# Design review: a minibinder against a Paenibacillaceae DUF5348 domain-containing protein

The binder covered a patch of β-strands and connecting loops on the DUF5348 domain-containing protein. This surface offered an open strand edge for backbone pairing, a cluster of aromatic and aliphatic side chains, and acidic residues on either side.

Target sequence: MTPEPTKEGMIEGYITLGHEGGGSLRHFVSGEKVHAGSYIEVKFGDGWIKGRYEWSFCQGDPIQIRSGRNESFYINEGSLVRIRN

Starting 75-residue binder: SAAAEERAARRALRRFRSLLSGDPNPDAWEVEAEVVPAKSKNPAAPTPDGDGEYEPLVFARDGRNFLIIRRRKPQ

Predicted complex (target, then binder):
């Protein structure tokens, strides 16, 4: 199986909940960890909504996508997203 | 009031559309919005819930209201 690219660009996949090394809860996209505050795009219609990833680290809480100073939207696990390498 | 909520929903939808990129035909999707009052200064967003034909997306603006935006899945 060919490894996924690690070059510039976006990694696209369904955002999922998992455990880092059997410990802390963390979201992943195609095997890559999603870091707090990192840039993320969420598929909506035929386009993408831009924002910054935030999460409470509590299972069951929705994923927050911060789009501005006092502006956020929320998605669930299983949403189609893309992140930068 | 209802009129104020409707104006707020229209503004939030316009802002939401400005955040979209790469969509060649945004009118190809049906989009619905529901305004839900926030009960605290830093509310937890409600967990999005969809019925079978829609994929919900919650949009919170200024912390006073949540806007649940749904789209119909592509054919």

The binder's second strand paired with target Ser72 and Tyr74, while its first helix and the following loop lay across target Phe44, Ile49 and Ser67. All structures and binding changes came from computed predictions of each variant's interface, and none was measured.

## 1. L20F

Consider L20F, which was predicted to weaken binding greatly relative to the start. Binder Leu20, in the loop after the helix, had rested against target Phe44, Gly47, Trp48 and Ile49. With phenylalanine the binder could not be placed reliably, so no new contacts explained the loss.

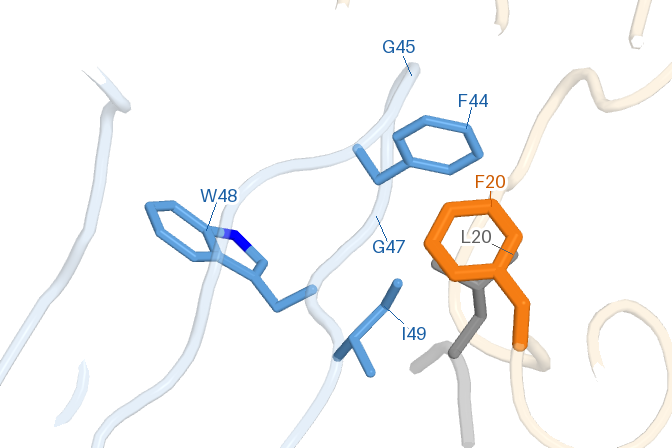
L20F, with the old side chain gray, the new one orange, and target Phe44, Gly45, Gly47, Trp48 and Ile49 blue. The close-ups each come from a single predicted structure, whose polar contacts are dashed; only those that persist from model to model count as bonds in the text.

## 2. R61Y

R61Y was flagged for a large predicted affinity loss. Arg61, on the binder's second strand, had formed a salt bridge with target Glu71. Neutral tyrosine cannot supply that charge pairing, which may be why the candidate had no dependable binding position.

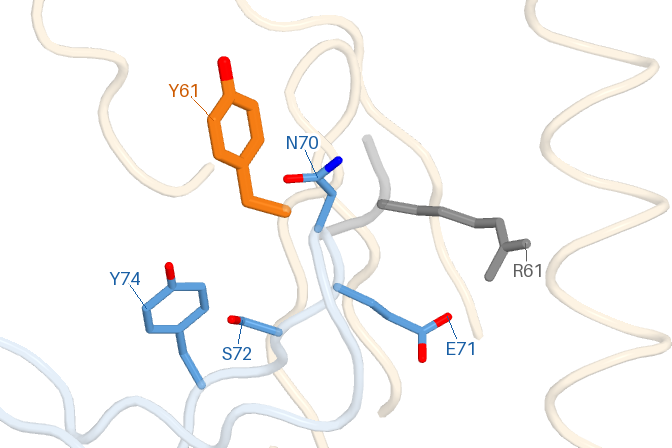
R61Y laid onto the earlier design's pose, beside target Asn70, Glu71, Ser72 and Tyr74.

## 3. F16R

Modelled affinity after F16R stood far below that of the start. Phe16 had reached from the binder's helix to target Phe44 and Ile49. Arginine left the complex poorly defined, plausibly because burying a charge against these nonpolar residues is costly.

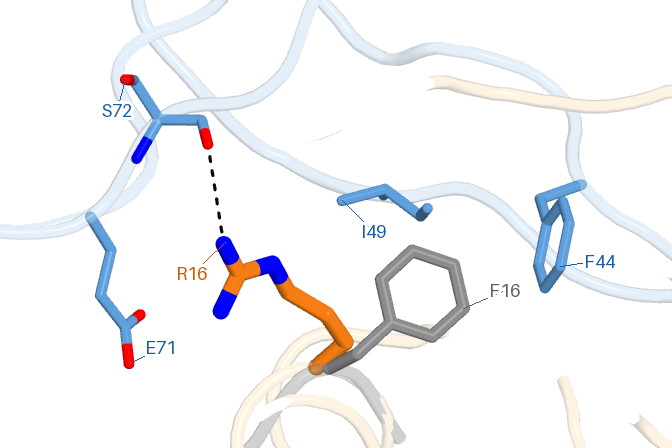
F16R with target Phe44, Ile49, Glu71 and Ser72.

## 4. L19Y

The next candidate, L19Y, was expected to bind much more weakly. Leu19, in the binder's helix, had leaned on target Ser67. A larger, more rigid tyrosine may have crowded that spot, although its placement was too uncertain to tell.

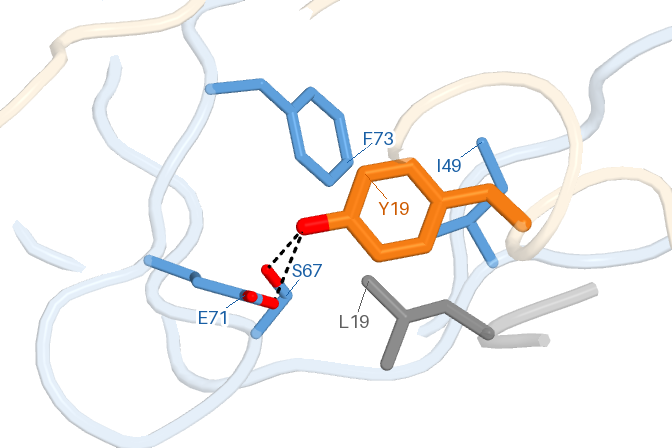
L19Y near target Ile49, Ser67, Glu71 and Phe73.

## 5. V58M

The flag on V58M was a steep drop in computed affinity. Binder Val58 had met target Tyr74 through both backbone hydrogen bonding and packing, and the mutant found no convincing placement. Flexible methionine may have supported the paired strand less well than β-branched valine. The start remained the best design so far.

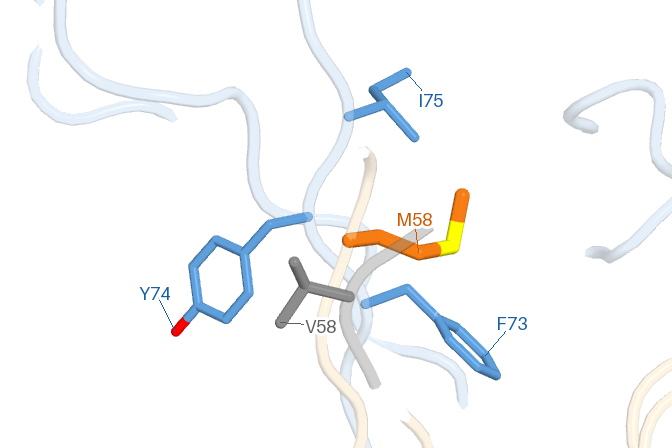
V58M alongside target Phe73, Tyr74 and Ile75.

## 6. P56V

Predicted affinity after P56V stood above that of the start. Pro56, on the binder's second strand, had made no consistent target contact, and valine only grazed target Phe44. The benefit probably came through the backbone, since valine favors strands and restores the amide hydrogen that proline lacks. P56V was carried forward.

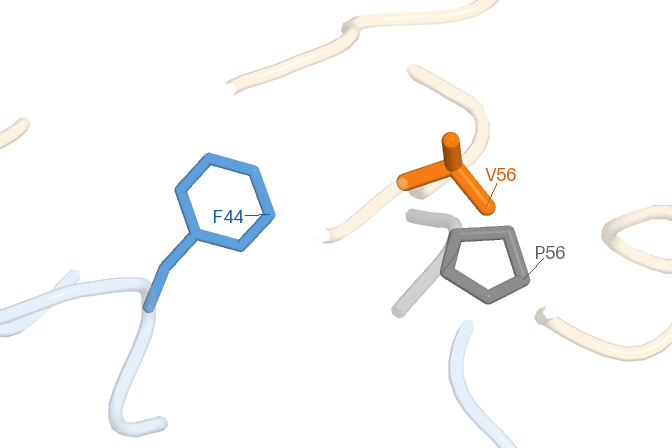
P56V with target Phe44.

## 7. L57I

Consider L57I, which improved modelled binding over the P56V design. Binder Leu57 had contacted target Phe44 and Phe73. Isoleucine kept both and also reached target Ile75, while binder Asp23 eased away from target Asp46. Branching closer to the backbone likely suited both the strand and this hydrophobic cluster. P56V/L57I became the best design so far.

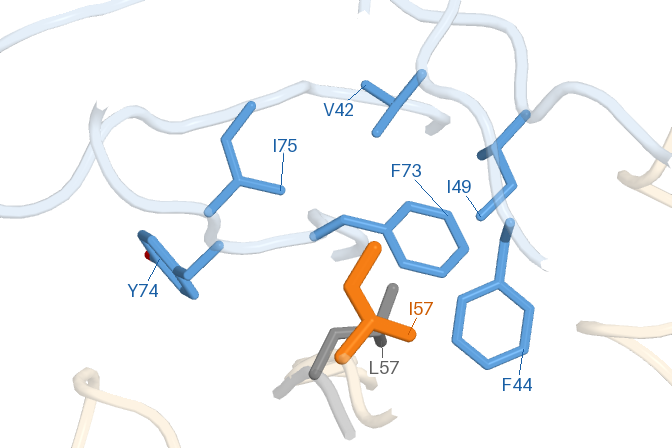
L57I among target Val42, Phe44, Ile49, Phe73, Tyr74 and Ile75.

## 8. P43K

P43K registered as roughly neutral for predicted affinity. Pro43, in a binder loop, had skimmed target Asn76, and lysine brushed target Pro62 instead. Neither appeared engaged enough to matter, and the mutation was not kept.

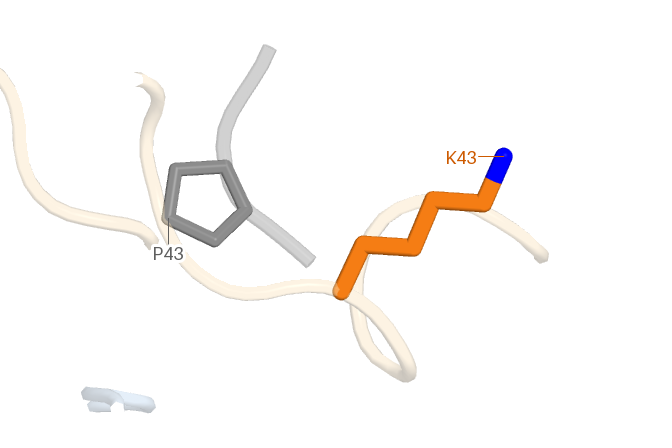
P43K, with the old binder laid onto the new pose and no target residue close enough to draw.

## 9. E55R

Computed affinity after E55R fell far below that of the best design so far. Glu55, on the binder's second strand, had lain against target Phe44 and hydrogen-bonded to the backbone of target Gly45. Arginine's side chain donates hydrogen bonds where glutamate's accepts them, so it probably could not preserve that link. The candidate lacked a reliable binding position and was dropped.

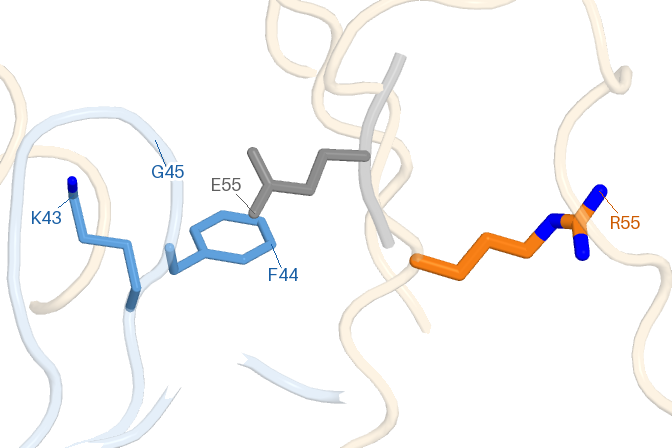
E55R laid onto the earlier design's pose, beside target Lys43, Phe44 and Gly45.

## 10. F16L

Next came F16L, which left predicted binding about the same. Binder Phe16 had by now been contacting target Phe44, Ile49 and Phe73, and leucine retained Ile49 and Phe73. Binder Asp23 returned to target Asp46, while binder Ser21 lost a hydrogen bond to the backbone of target Trp48. A smaller hydrophobic residue seemed adequate, but Phe16 stayed.

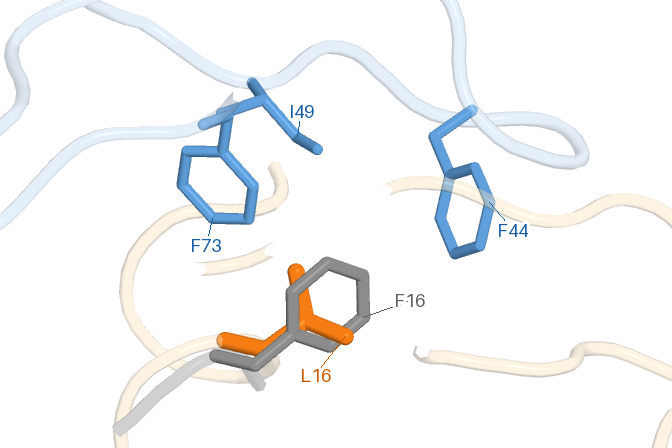
F16L facing target Phe44, Ile49 and Phe73.

## 11. F16M

F16M was flagged as making little difference to expected affinity. Methionine held target Phe44 and Phe73 but gave up Ile49, and binder Asp23 again settled against target Asp46. Together with the leucine and arginine candidates, this suggested that nonpolar character mattered more here than exact shape. The mutation was not adopted.

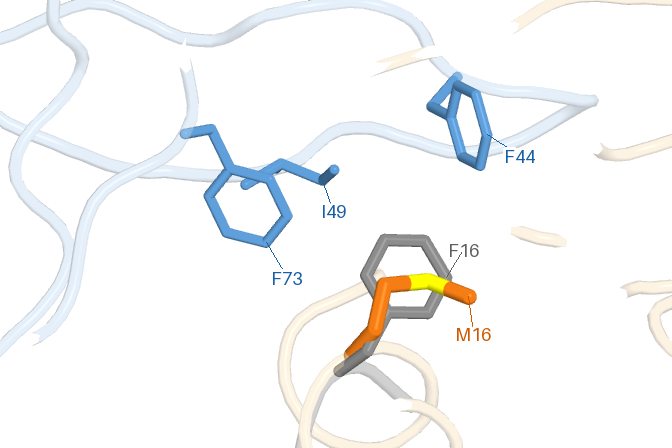
F16M facing target Phe44, Ile49 and Phe73.

## 12. D23A

Modelled affinity after D23A stood about level with that of the best design so far. Removing a negative charge near target Asp46 could have relieved repulsion, but aspartate and alanine alike made only glancing contact from this binder loop. Asp23 was retained.

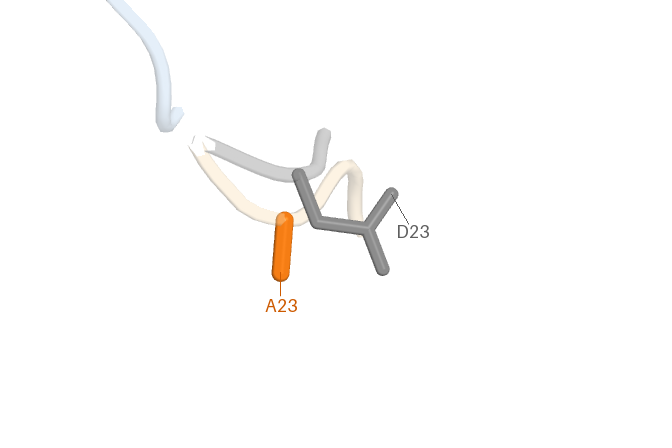
D23A, with no target residue close enough to draw.

## 13. L20F

Consider L20F again, which on the P56V/L57I design was predicted to strengthen binding. Binder Leu20 had been touching target Gly47, Trp48 and Ile49, and phenylalanine exchanged Ile49 for Phe44. Binder Leu19 gained a backbone hydrogen bond with target Lys50, and binder Arg15 bonded to the backbone of target Ser67. Binder Ser21 gained a hydrogen bond to target Lys50 while losing one to the backbone of target Trp48.

The same mutation had fared far worse in the starting design, so the strand mutations may have seated the binder in a way that accommodated the ring. L20F/P56V/L57I became the best design so far.

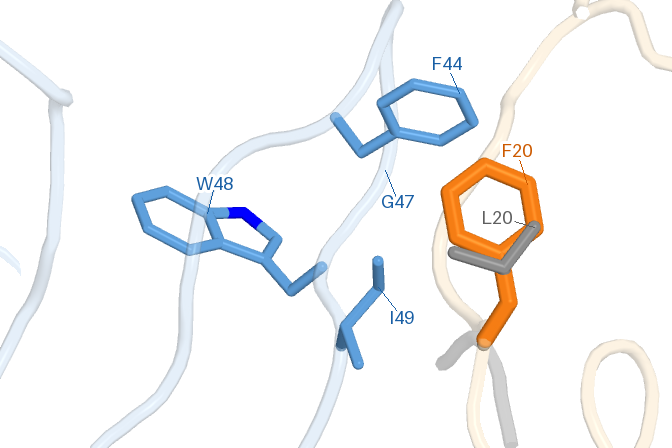
L20F against target Phe44, Gly47, Trp48 and Ile49.

## 14. A60N

The flag on A60N was a large loss of computed affinity. Asparagine kept binder Ala60's backbone pairing with target Ser72 but lost its contact with target Tyr74. Farther away, binder Phe16 left target Phe73, binder Phe20 slid from target Phe44 to Ile49, and binder Ser21 switched from target Lys50 to Glu41. A larger polar residue on the paired strand apparently disturbed the wider interface, and it was rejected.

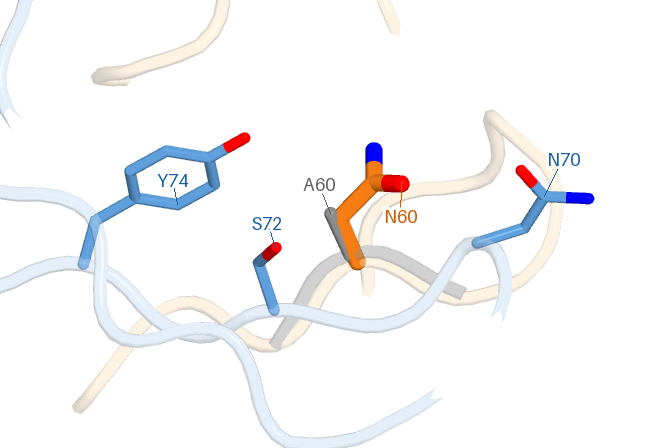
A60N beside target Asn70, Ser72 and Tyr74.

## 15. F59V

Predicted affinity after F59V sank far below that of the best design so far. Binder Phe59 had spanned target Glu71, Ser72 and Phe73, whereas valine reached only Phe73. Binder Ser21 also lost its bond to target Lys50, and binder Ile57 parted from target Ile49. Valine's preference for strands seemingly could not make up for the ring's broad coverage, so Phe59 stayed.

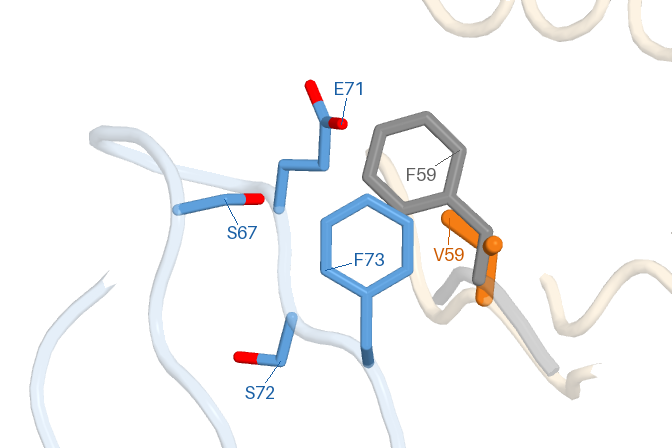
F59V with target Ser67, Glu71, Ser72 and Phe73.

## 16. A44G

The A44G candidate was expected to bind more weakly. Binder Ala44 had lightly touched target Asn76, while glycine made no lasting contact, and binder Asn42 came away from target Pro62. Glycine's flexibility may have loosened this loop. The mutation was set aside.

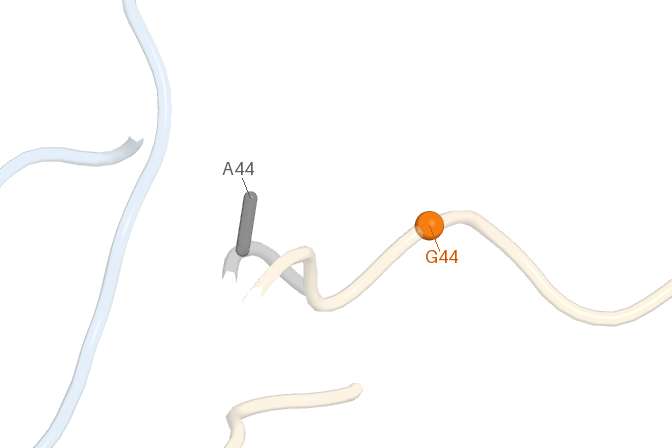
A44G, with the old binder laid onto the new pose and no target residue close enough to draw.

## 17. F20M

F20M was flagged for a loss of modelled affinity. Methionine kept target Phe44 and Gly47 but traded Trp48 for Ile49. The hydrogen bonds from binder Leu19 and Ser21 to target Lys50 disappeared, as did binder Ile57's contact with target Ile49. In this background, the rigid ring probably positioned the loop better than a flexible chain, and Phe20 was retained.

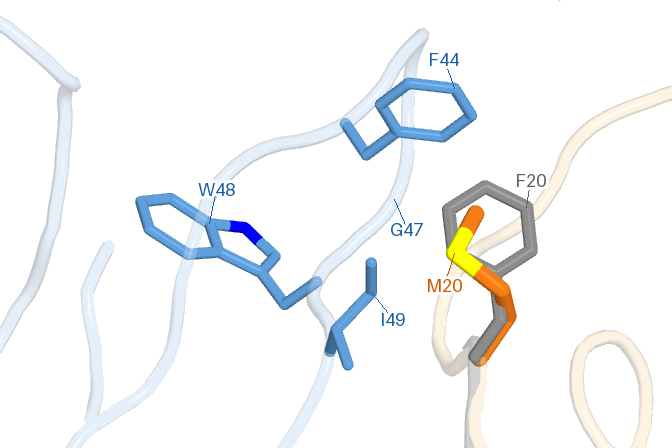
F20M against target Phe44, Gly47, Trp48 and Ile49.

## What the predictions favored

The best design overall was L20F/P56V/L57I, with predicted binding far better than that of the start.

Final sequence: SAAAEERAARRALRRFRSLFSGDPNPDAWEVEAEVVPAKSKNPAAPTPDGDGEYEVIVFARDGRNFLIIRRRKPQ

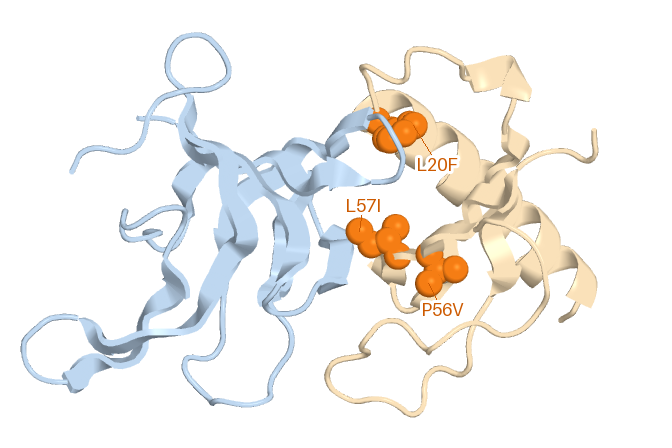
The final complex, with the target pale blue, the binder pale orange and the side chains changed by L20F/P56V/L57I as orange spheres.

The predictions favored a binder strand paired with target Ser72 and Tyr74. Along it, they preferred β-branched Val56, Ile57 and Val58, an aromatic ring at 59 and a small alanine at 60. Binder Glu55 and Arg61 flanked this stretch, engaging the backbone of target Gly45 and the charge of target Glu71, respectively.

Over the target's hydrophobic cluster of Phe44, Ile49 and Phe73, binder position 16 accepted phenylalanine, leucine or methionine. Position 20 did best with phenylalanine, but only once P56V/L57I was present. Lysine at binder position 43 and alanine at 23 made little difference.

The predictions argued against giving the binder arginine at 16 or 55, tyrosine at 19 or 61, glycine at 44, proline at 56, methionine at 20 or 58, valine at 59 or asparagine at 60. Of these, F16R, L19Y, V58M and R61Y were tried only on the starting design and might behave differently alongside the improved strand.